Reshaping a nanobody against a Pseudonocardia STAS domain

The starting design is a 126-residue nanobody modelled against a STAS domain-containing protein from Pseudonocardia, whose sequence here may cover just one domain. Every structure and binding effect described below is computed, and none is measured.

Target: MTNPQGCRLEIEVGERTLVRLSGELDAPDTRSARKLLTAYIRAGTTIVVDLAGVTRVDPSGLAALVDLHELARQQDSRLVVVTGEGGGPAHRALEAAGLTGTVDVRQVLMDG

Starting nanobody: QVQLVESGGGLVQAGDSLRLSCAASGRTSSIHAIAWFRQAPGKEREFVAAIELRLGILYYADSVRGRFTISKDNAKNTVNLRMNSLKSEDTAIYYCAAALSVGPPGVVNPGAYDYWGQGTQVTVSS

In silico complex, binder last:
């Protein structure tokens, strides 16, 4: 039995790497996403994780974002999490866990 | 061994849509990723889009973001590229390629791909 799309990942490759997730981010999909995102964390890179399409983030997803944030800091890389206009489920989960002051969380990706 | 055959190329007008198909045969269960690359005259082969088949992860070059969609048709065992809002700069020979093993940063590198189709021409006129 398979659910082909519990959490869907799309990667846009260009000036910076954008990883767009949608659906539910639970333990099996979290492990896959963590491995993928870790591969893009290198000095001088910016990785944007777009969670606007994520309908639920469980504790494993939150832990993964904290771990990726710390890895990016250690590797002199920039991790930005985008939660979508109006916040949404991912933003509320991050906020409830007290992580919006730790992880660079934005509702929209705005170029300055 | 894996064989790849592209189809669906042609001459279209700017703003049109086109759908390319990559039919895979042989030991297709061993394929980790299928990608589309393109090569315009006088230019190097450029990454367009890919699908990693185990997890369904989709990759797109920034230049085609929002215009192109890659998908897999499991019934026909094809990987399709739907190209919308075509521009003259999309004119190229489009190649389907398959990798038996590739990591995420390598998905954009032609050298990571083990099997290649012959290519299909897409020409976008103004």
């Amino acid at each position: 039995m398979t659910n082909p799309q519990g959490c869907r990942l799309e990667i846009e490759v260009g000036e910076r790497t954008l990883v767009r997730l949608s659906g539910e981010l639970d333990a099996p999909d979290t492990r896959s996403a963590r491995k993928l995102l870790t591969a893009y964390i290198r000095a001088g890179t910016t990785i944007v994780v777009d969670l606007a399409g994520v309908t639920r983030v469980d504790p494993s997803g939150l832990a993964a974002l904290v771990d990726l944030h710390e890895l990016a800091r250690q590797q002199d890389s920039r991790l930005v999490v985008v939660t979508g206009e109006g916040g949404g489920p991912a933003h509320r989960a991050l906020e409830a866990a007290g992580l919006t002051g730790t992880v660079d969380v934005r509702q929209v990706l705005m170029d300055g | 061994q894996v064989q790849l055959v592209e189809s669906g190329g042609g001459l279209v007008q700017a703003g049109d849509s086109l759908r390319l198909s990559c039919a895979a045969s042989g030991r297709t269960s061993s394929i980790h990723a299928i990608a589309w690359f393109r090569q315009a005259p006088g230019k190097e082969r450029e990454f367009v889009a890919a699908i990693e088949l185990r997890l369904g992860i989709l990759y797109y070059a920034d230049s085609v973001r929002g215009r192109f969609t890659i998908s897999k048709d499991n019934a026909k065992n094809t990987v399709n590229l739907r190209m919308n809002s075509l521009k003259s700069e999309d004119t190229a020979i489009y190649y389907c390629a398959a990798a038996l093993s590739v990591g995420p940063p390598g998905v954009v590198n032609p050298g990571a791909y083990d099997y290649w189709g012959q290519g299909t021409q897409v020409t976008v006129s103004s």

Residues are numbered sequentially along each chain, not by an antibody scheme. The nanobody lies along a target strand, with L58 in CDR2 and the framework residues Y60 and D62 forming backbone hydrogen bonds to target L9, I11 and V13. Framework R65 makes a salt bridge with target E12, while CDR3 reaches a target helix at L36, A39 and Y40. Each mutant is built from, and compared with, the best design so far, called the parent.

Problem. In CDR2, I57 rests on target L9 and I11. In CDR3, P104 lies against target L36, A39 and Y40, with a hydrogen bond from its backbone to Y40. What does I57F+P104S do?

Solution. Predicted affinity is lower, and the mutant has no reliable placement on the target. The phenyl ring may fit poorly, or serine may cover too little of the helix, but the two effects cannot be separated.

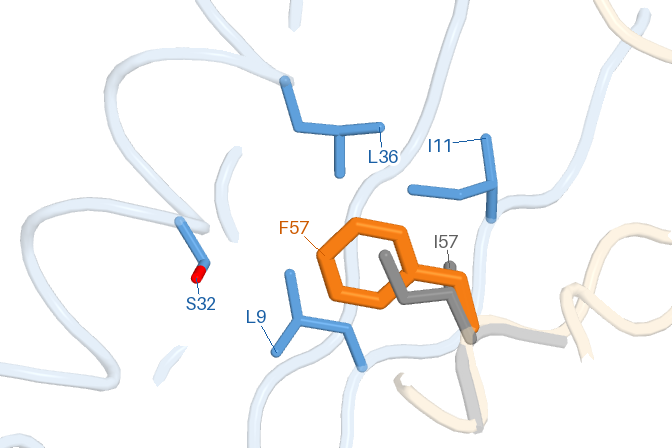
I57F, with the mutant laid onto the parent's pose, shows the old side chain in gray, the new one in orange and target L9, I11, S32 and L36 in blue. Here and below, any dashes link polar atoms that lie close in one sampled model; only those that persist from model to model count as bonds in the text.

Problem. G56 in CDR2 only grazes target L9, and V108 in CDR3 sits against target V13. How does G56F+V108R fare?

Solution. It is disfavored by the calculation, which finds no dependable binding arrangement. Arginine puts a long, charged side chain at a small nonpolar contact, a plausible cost, though F56 could also be responsible.

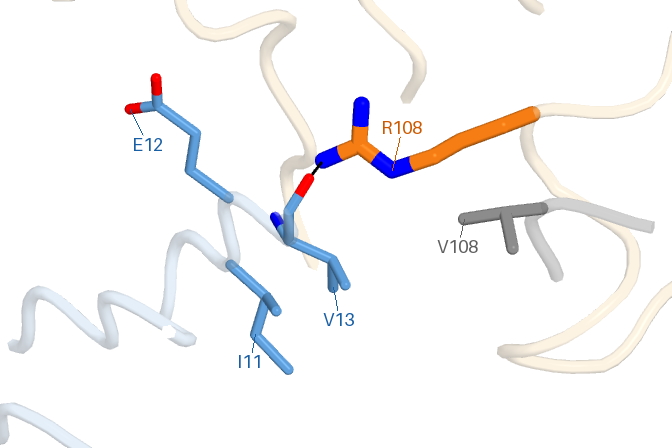
V108R is shown with target I11, E12 and V13.

Problem. I57D+P104W brings a charge to the position touching target L9 and I11, and a large ring to the one touching the target helix. What follows?

Solution. The pair is expected to reduce affinity, and its position on the target is uncertain. Aspartate is a poor chemical match for nonpolar neighbors, and tryptophan may be too bulky.

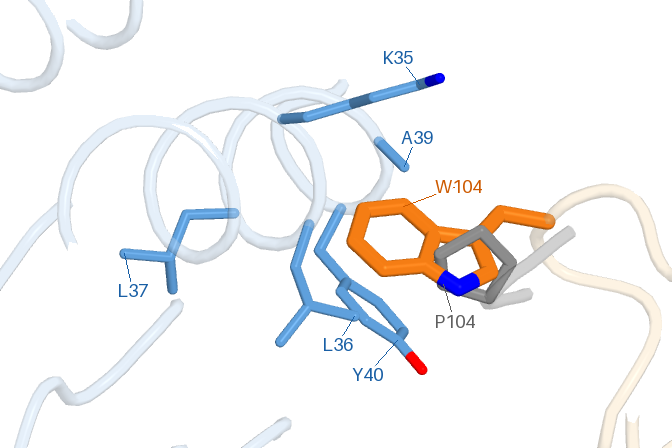
P104W is laid onto the parent's pose beside target K35, L36, L37, A39 and Y40.

Problem. What happens with I57D alone, replacing the isoleucine that meets target L9 and I11?

Solution. The modelled interface deteriorates, again without a trustworthy pose. Aspartate probably gives up hydrophobic packing and pays to shed water from its charge. Since this substitution is unfavorable by itself, the previous mutant says little about W104.

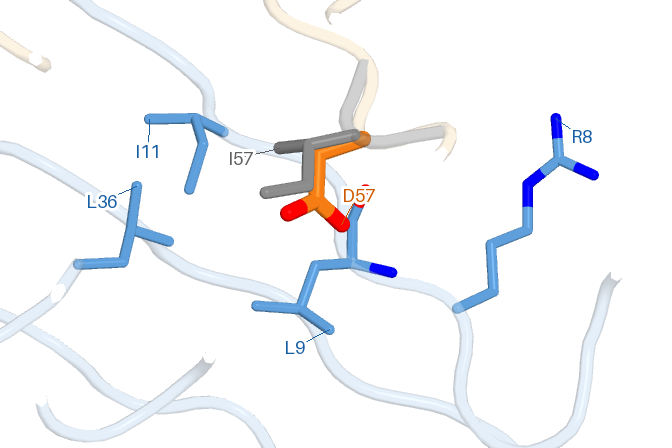
I57D is laid onto the parent's pose near target R8, L9, I11 and L36.

Problem. The nanobody's L58 pairs through its backbone with target L9 and I11 and leans on target E10. Does L58F make a difference?

Solution. Predicted affinity is about the same, so the parent stays. F58 keeps the backbone bonds and the E10 contact, and also reaches target R8. Strand pairing uses main-chain atoms, which may explain why either side chain serves.

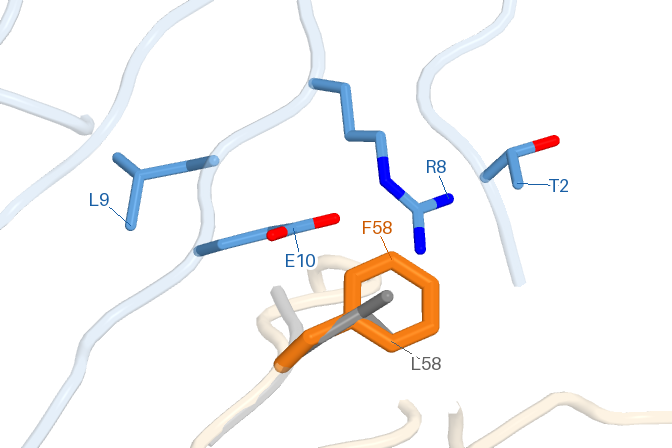
L58F is shown with target T2, R8, L9 and E10.

Problem. I57 touches target L9 and I11, and its CDR2 neighbor Y59 also rests on I11. What is the effect of I57T+Y59R?

Solution. This mutant is predicted to weaken binding and cannot be placed with confidence. Threonine keeps isoleucine's branching but is smaller and polar, while arginine trades a ring for a charge. Either could spoil the nonpolar cover over target I11.

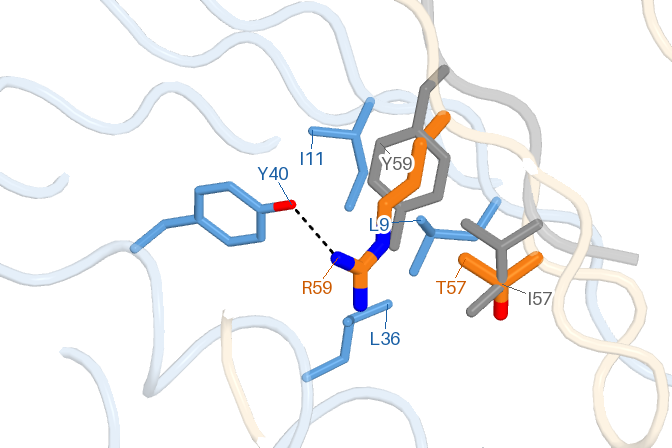
I57T+Y59R is shown with target L9, I11, L36 and Y40.

Problem. P104 contacts target L36, A39 and Y40, and the adjacent P105 contacts A39. How does the CDR3 loop take P104M+P105F?

Solution. The calculation disfavors it and leaves the docking unresolved. Both new side chains are hydrophobic, so that property is evidently not enough. Their size or shape may be unsuitable, but there are no reliable contacts to confirm this.

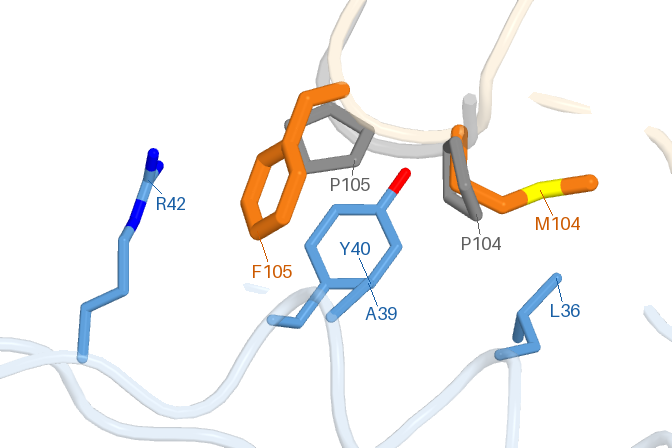
P104M+P105F is shown with target L36, A39, Y40 and R42.

Problem. G56D+V108G adds an acid where the nanobody brushes target L9 and removes the side chain that meets target V13. Where does that lead?

Solution. Predicted affinity falls, and no convincing complex emerges. Glycine cannot supply valine's packing, which is one likely cost, although the share due to D56 is unknown.

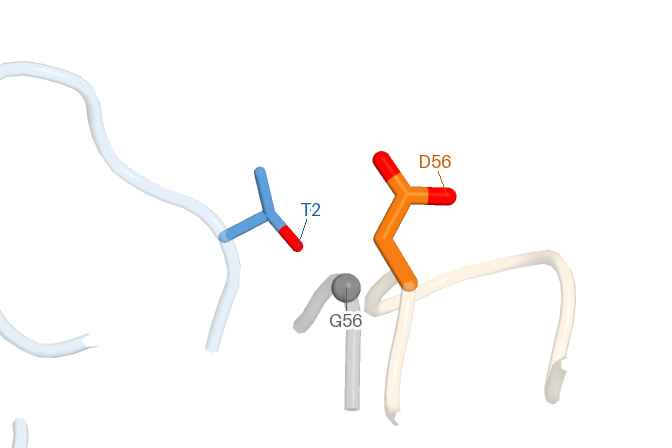
G56D is shown with target T2.

Problem. G56 hardly reaches target L9, whereas I57 packs against both L9 and I11. What comes of two flexible, nonpolar side chains in G56M+I57M?

Solution. They are expected to reduce affinity, and the pose becomes doubtful. Unbranched methionine may fill isoleucine's space less well, or the loop may be disturbed at position 56.

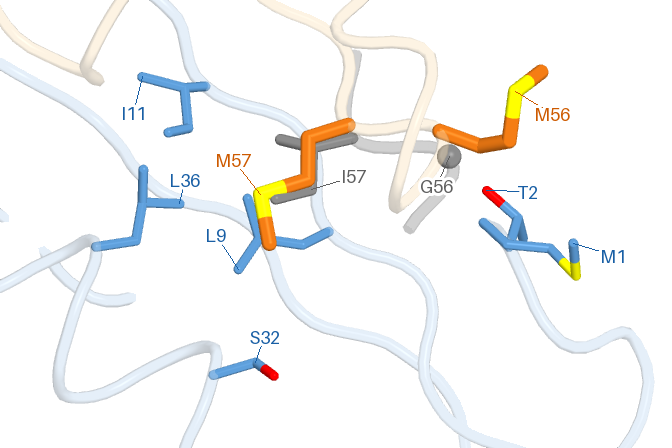
G56M+I57M is shown with target M1, T2, L9, I11, S32 and L36.

Problem. I57L keeps the size and nonpolar character of the residue facing target L9 and I11, moving only its branch point. Does that matter?

Solution. It does: predicted affinity is lower, with no well-defined placement. Together with I57D, this suggests that the position depends on isoleucine's particular shape as well as its hydrophobicity. Branching next to the backbone also tends to suit an extended strand.

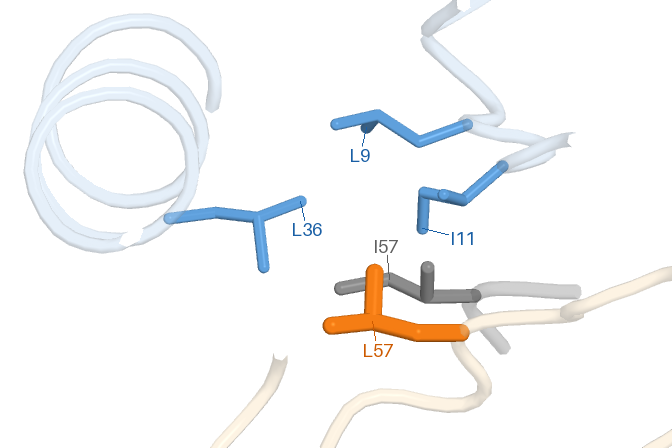
I57L is shown with target L9, I11 and L36.

Problem. G56 makes glancing contact with target L9, while L58 bonds to the target strand and touches E10. What does G56R+L58F produce?

Solution. The modelled interface improves, and this mutant becomes the parent. R56 lies against target R8 and forms a backbone hydrogen bond with L9. F58 packs on target R8 and E10 and retains its backbone bonds. Elsewhere, P105 gains contact with target Y40, while I57 loses contact with I11 and P104 loses its bond to Y40.

Since L58F alone changes little, R56 probably contributes, perhaps with help from F58. Longer strand pairing is a more plausible reason than charge, because R56 and target R8 are both positive.

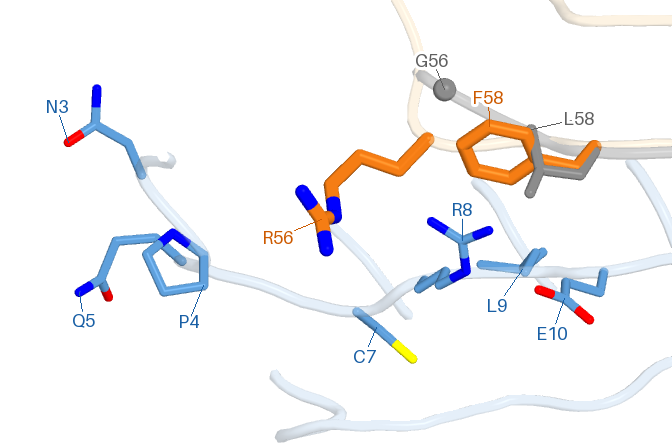
G56R+L58F is shown with target N3, P4, Q5, C7, R8, L9 and E10.

Problem. In this parent, P104 meets target L36, A39 and Y40, and P105 meets Y40. How does the aromatic pair P104W+P105Y compare?

Solution. Predicted affinity is far lower, and the model offers no credible pose. As with P104M+P105F, two large side chains may crowd the loop against the helix.

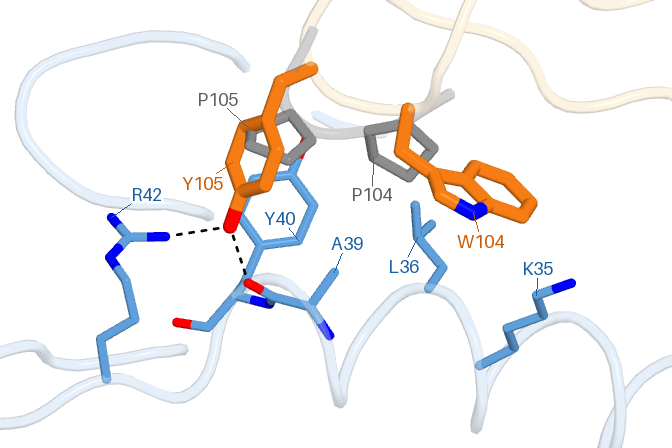
P104W+P105Y is shown with target K35, L36, A39, Y40 and R42.

Problem. P105G removes the nanobody ring that rests on target Y40 and frees the backbone. What is the result?

Solution. Predicted affinity is essentially unchanged, and the parent is kept. G105 only skims target A39 and Y40. P104 regains its hydrogen bond to Y40 but stops packing on A39 and Y40, and R56 loses contact with target R8. The proline at 105 appears dispensable.

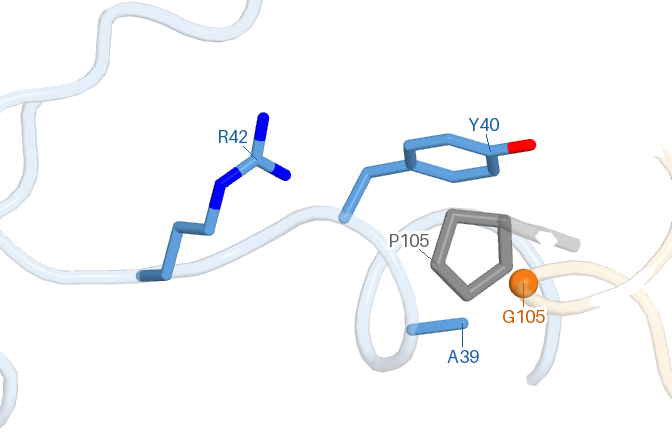
P105G is shown with target A39, Y40 and R42.

Problem. R56 touches target R8 and bonds to the backbone of L9, while V108 touches target V13. What does R56Q+V108I do?

Solution. It is predicted to weaken binding greatly, leaving no reliable pose. Glutamine may not reproduce arginine's packing, or isoleucine's extra carbon may not fit beside target V13. Every mutant at 108 also changes 56, so the cause remains open.

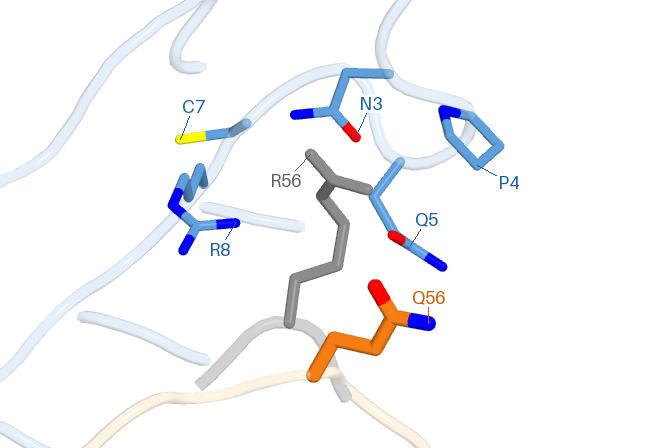
R56Q is shown with target N3, P4, Q5, C7 and R8.

Problem. G103 in CDR3 has no lasting contact with the target. Does G103D change anything?

Solution. It is expected to enhance affinity and is carried into the new parent. D103 makes no consistent contact either, but P104 recovers its backbone hydrogen bond to target Y40 and P105 gains packing on A39. The effect seems indirect, perhaps because replacing a flexible glycine steadies the loop.

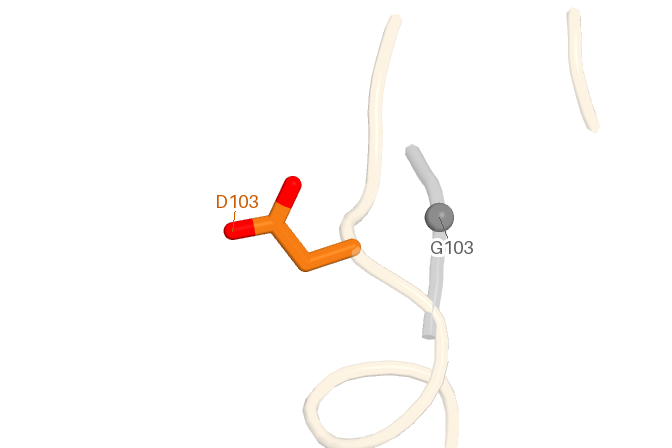
G103D is shown with no target residue close enough to be drawn.

Problem. P104 and P105 now both lie on target A39 and Y40, with P104 also hydrogen-bonded to Y40. How does P104L+P105G fare?

Solution. Predicted affinity is far higher, making this mutant the parent. L104 packs on target K35 and L36, G105 lightly brushes A39 and Y40, and L55 in CDR2 gains contact with target S32. R56 loses its backbone bond to target L9, D62 stops packing on E12, and R65 is no longer near the like-charged target R20.

Leucine suits target L36 and the hydrocarbon stem of K35, and glycine may let it settle there. P105G alone made little difference in the previous parent, which points toward L104, but leucine is never tested by itself.

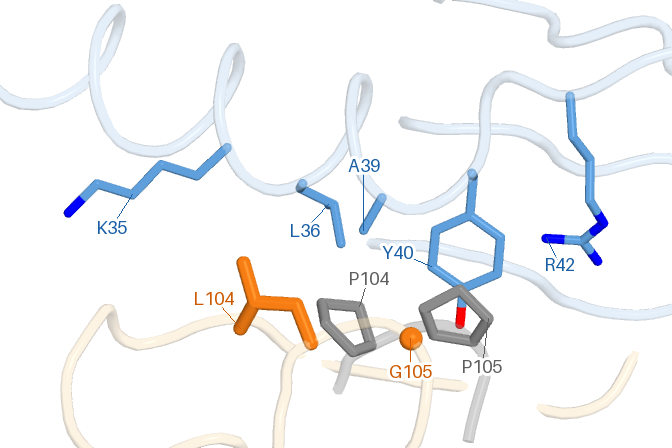
P104L+P105G is shown with target K35, L36, A39, Y40 and R42.

Problem. The nanobody's L55 rests on target S32, and Y59 on target I11. What is the effect of L55Q+Y59I?

Solution. The modelled interface deteriorates sharply. Q55 hydrogen-bonds to target S32 and I59 still touches I11, but R56 and R65 now sit near the positive target residues R8 and R20. Repulsion, or less packing without the leucine and tyrosine, may outweigh the new bond. The contacts do not clearly account for so large a drop.

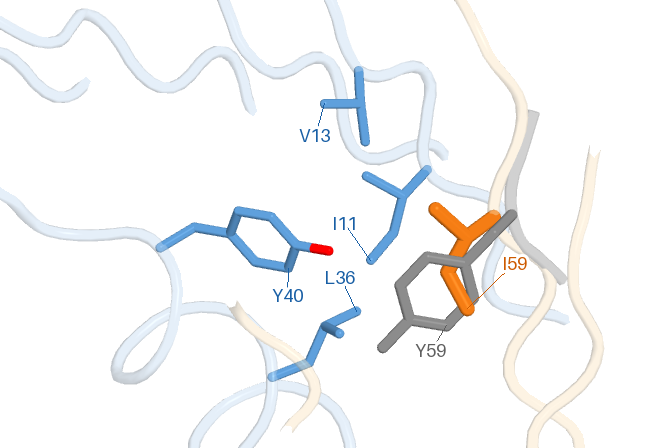
Y59I is shown with target I11, V13, L36 and Y40.

The best design overall carries G56R+L58F+G103D+P104L+P105G. Its predicted affinity is far higher than that of the starting nanobody, and its interface is modelled with confidence.

Final nanobody: QVQLVESGGGLVQAGDSLRLSCAASGRTSSIHAIAWFRQAPGKEREFVAAIELRLRIFYYADSVRGRFTISKDNAKNTVNLRMNSLKSEDTAIYYCAAALSVDLGGVVNPGAYDYWGQGTQVTVSS

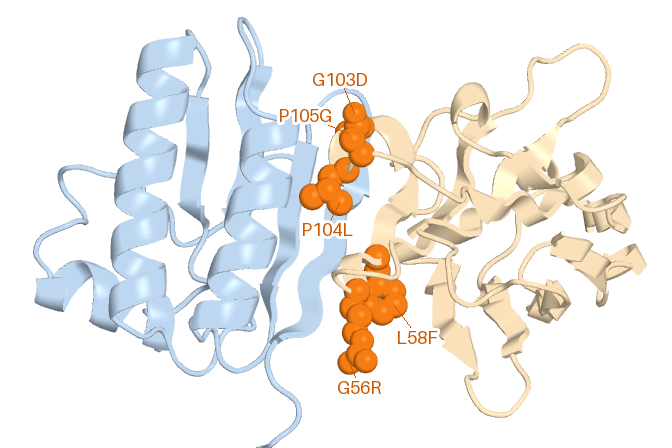
The whole final complex shows the target in pale blue, the nanobody in pale orange and the side chains that differ from the start as orange spheres.

Against this target, the predictions favor a binder that pairs with the strand through the backbone of positions 58, 60 and 62, keeps R65 opposite target E12, and adds well-fitted nonpolar side chains. Isoleucine at 57, which ends up against target L9 and L36, has the clearest support. Position 58 accepts leucine or phenylalanine, and arginine at 56 is favored alongside F58, although it has no steady contact in the final model. L55 on target S32, Y59 on I11 and V108 on V13 are best retained, on evidence from paired substitutions only. Toward the helix, the calculation prefers leucine at 104 against target K35 and L36, flanked by aspartate at 103 and glycine at 105. It argues against charge or even a small change of shape at 57, against bulky residues at both 104 and 105, and against assuming that a new hydrogen bond repays lost packing.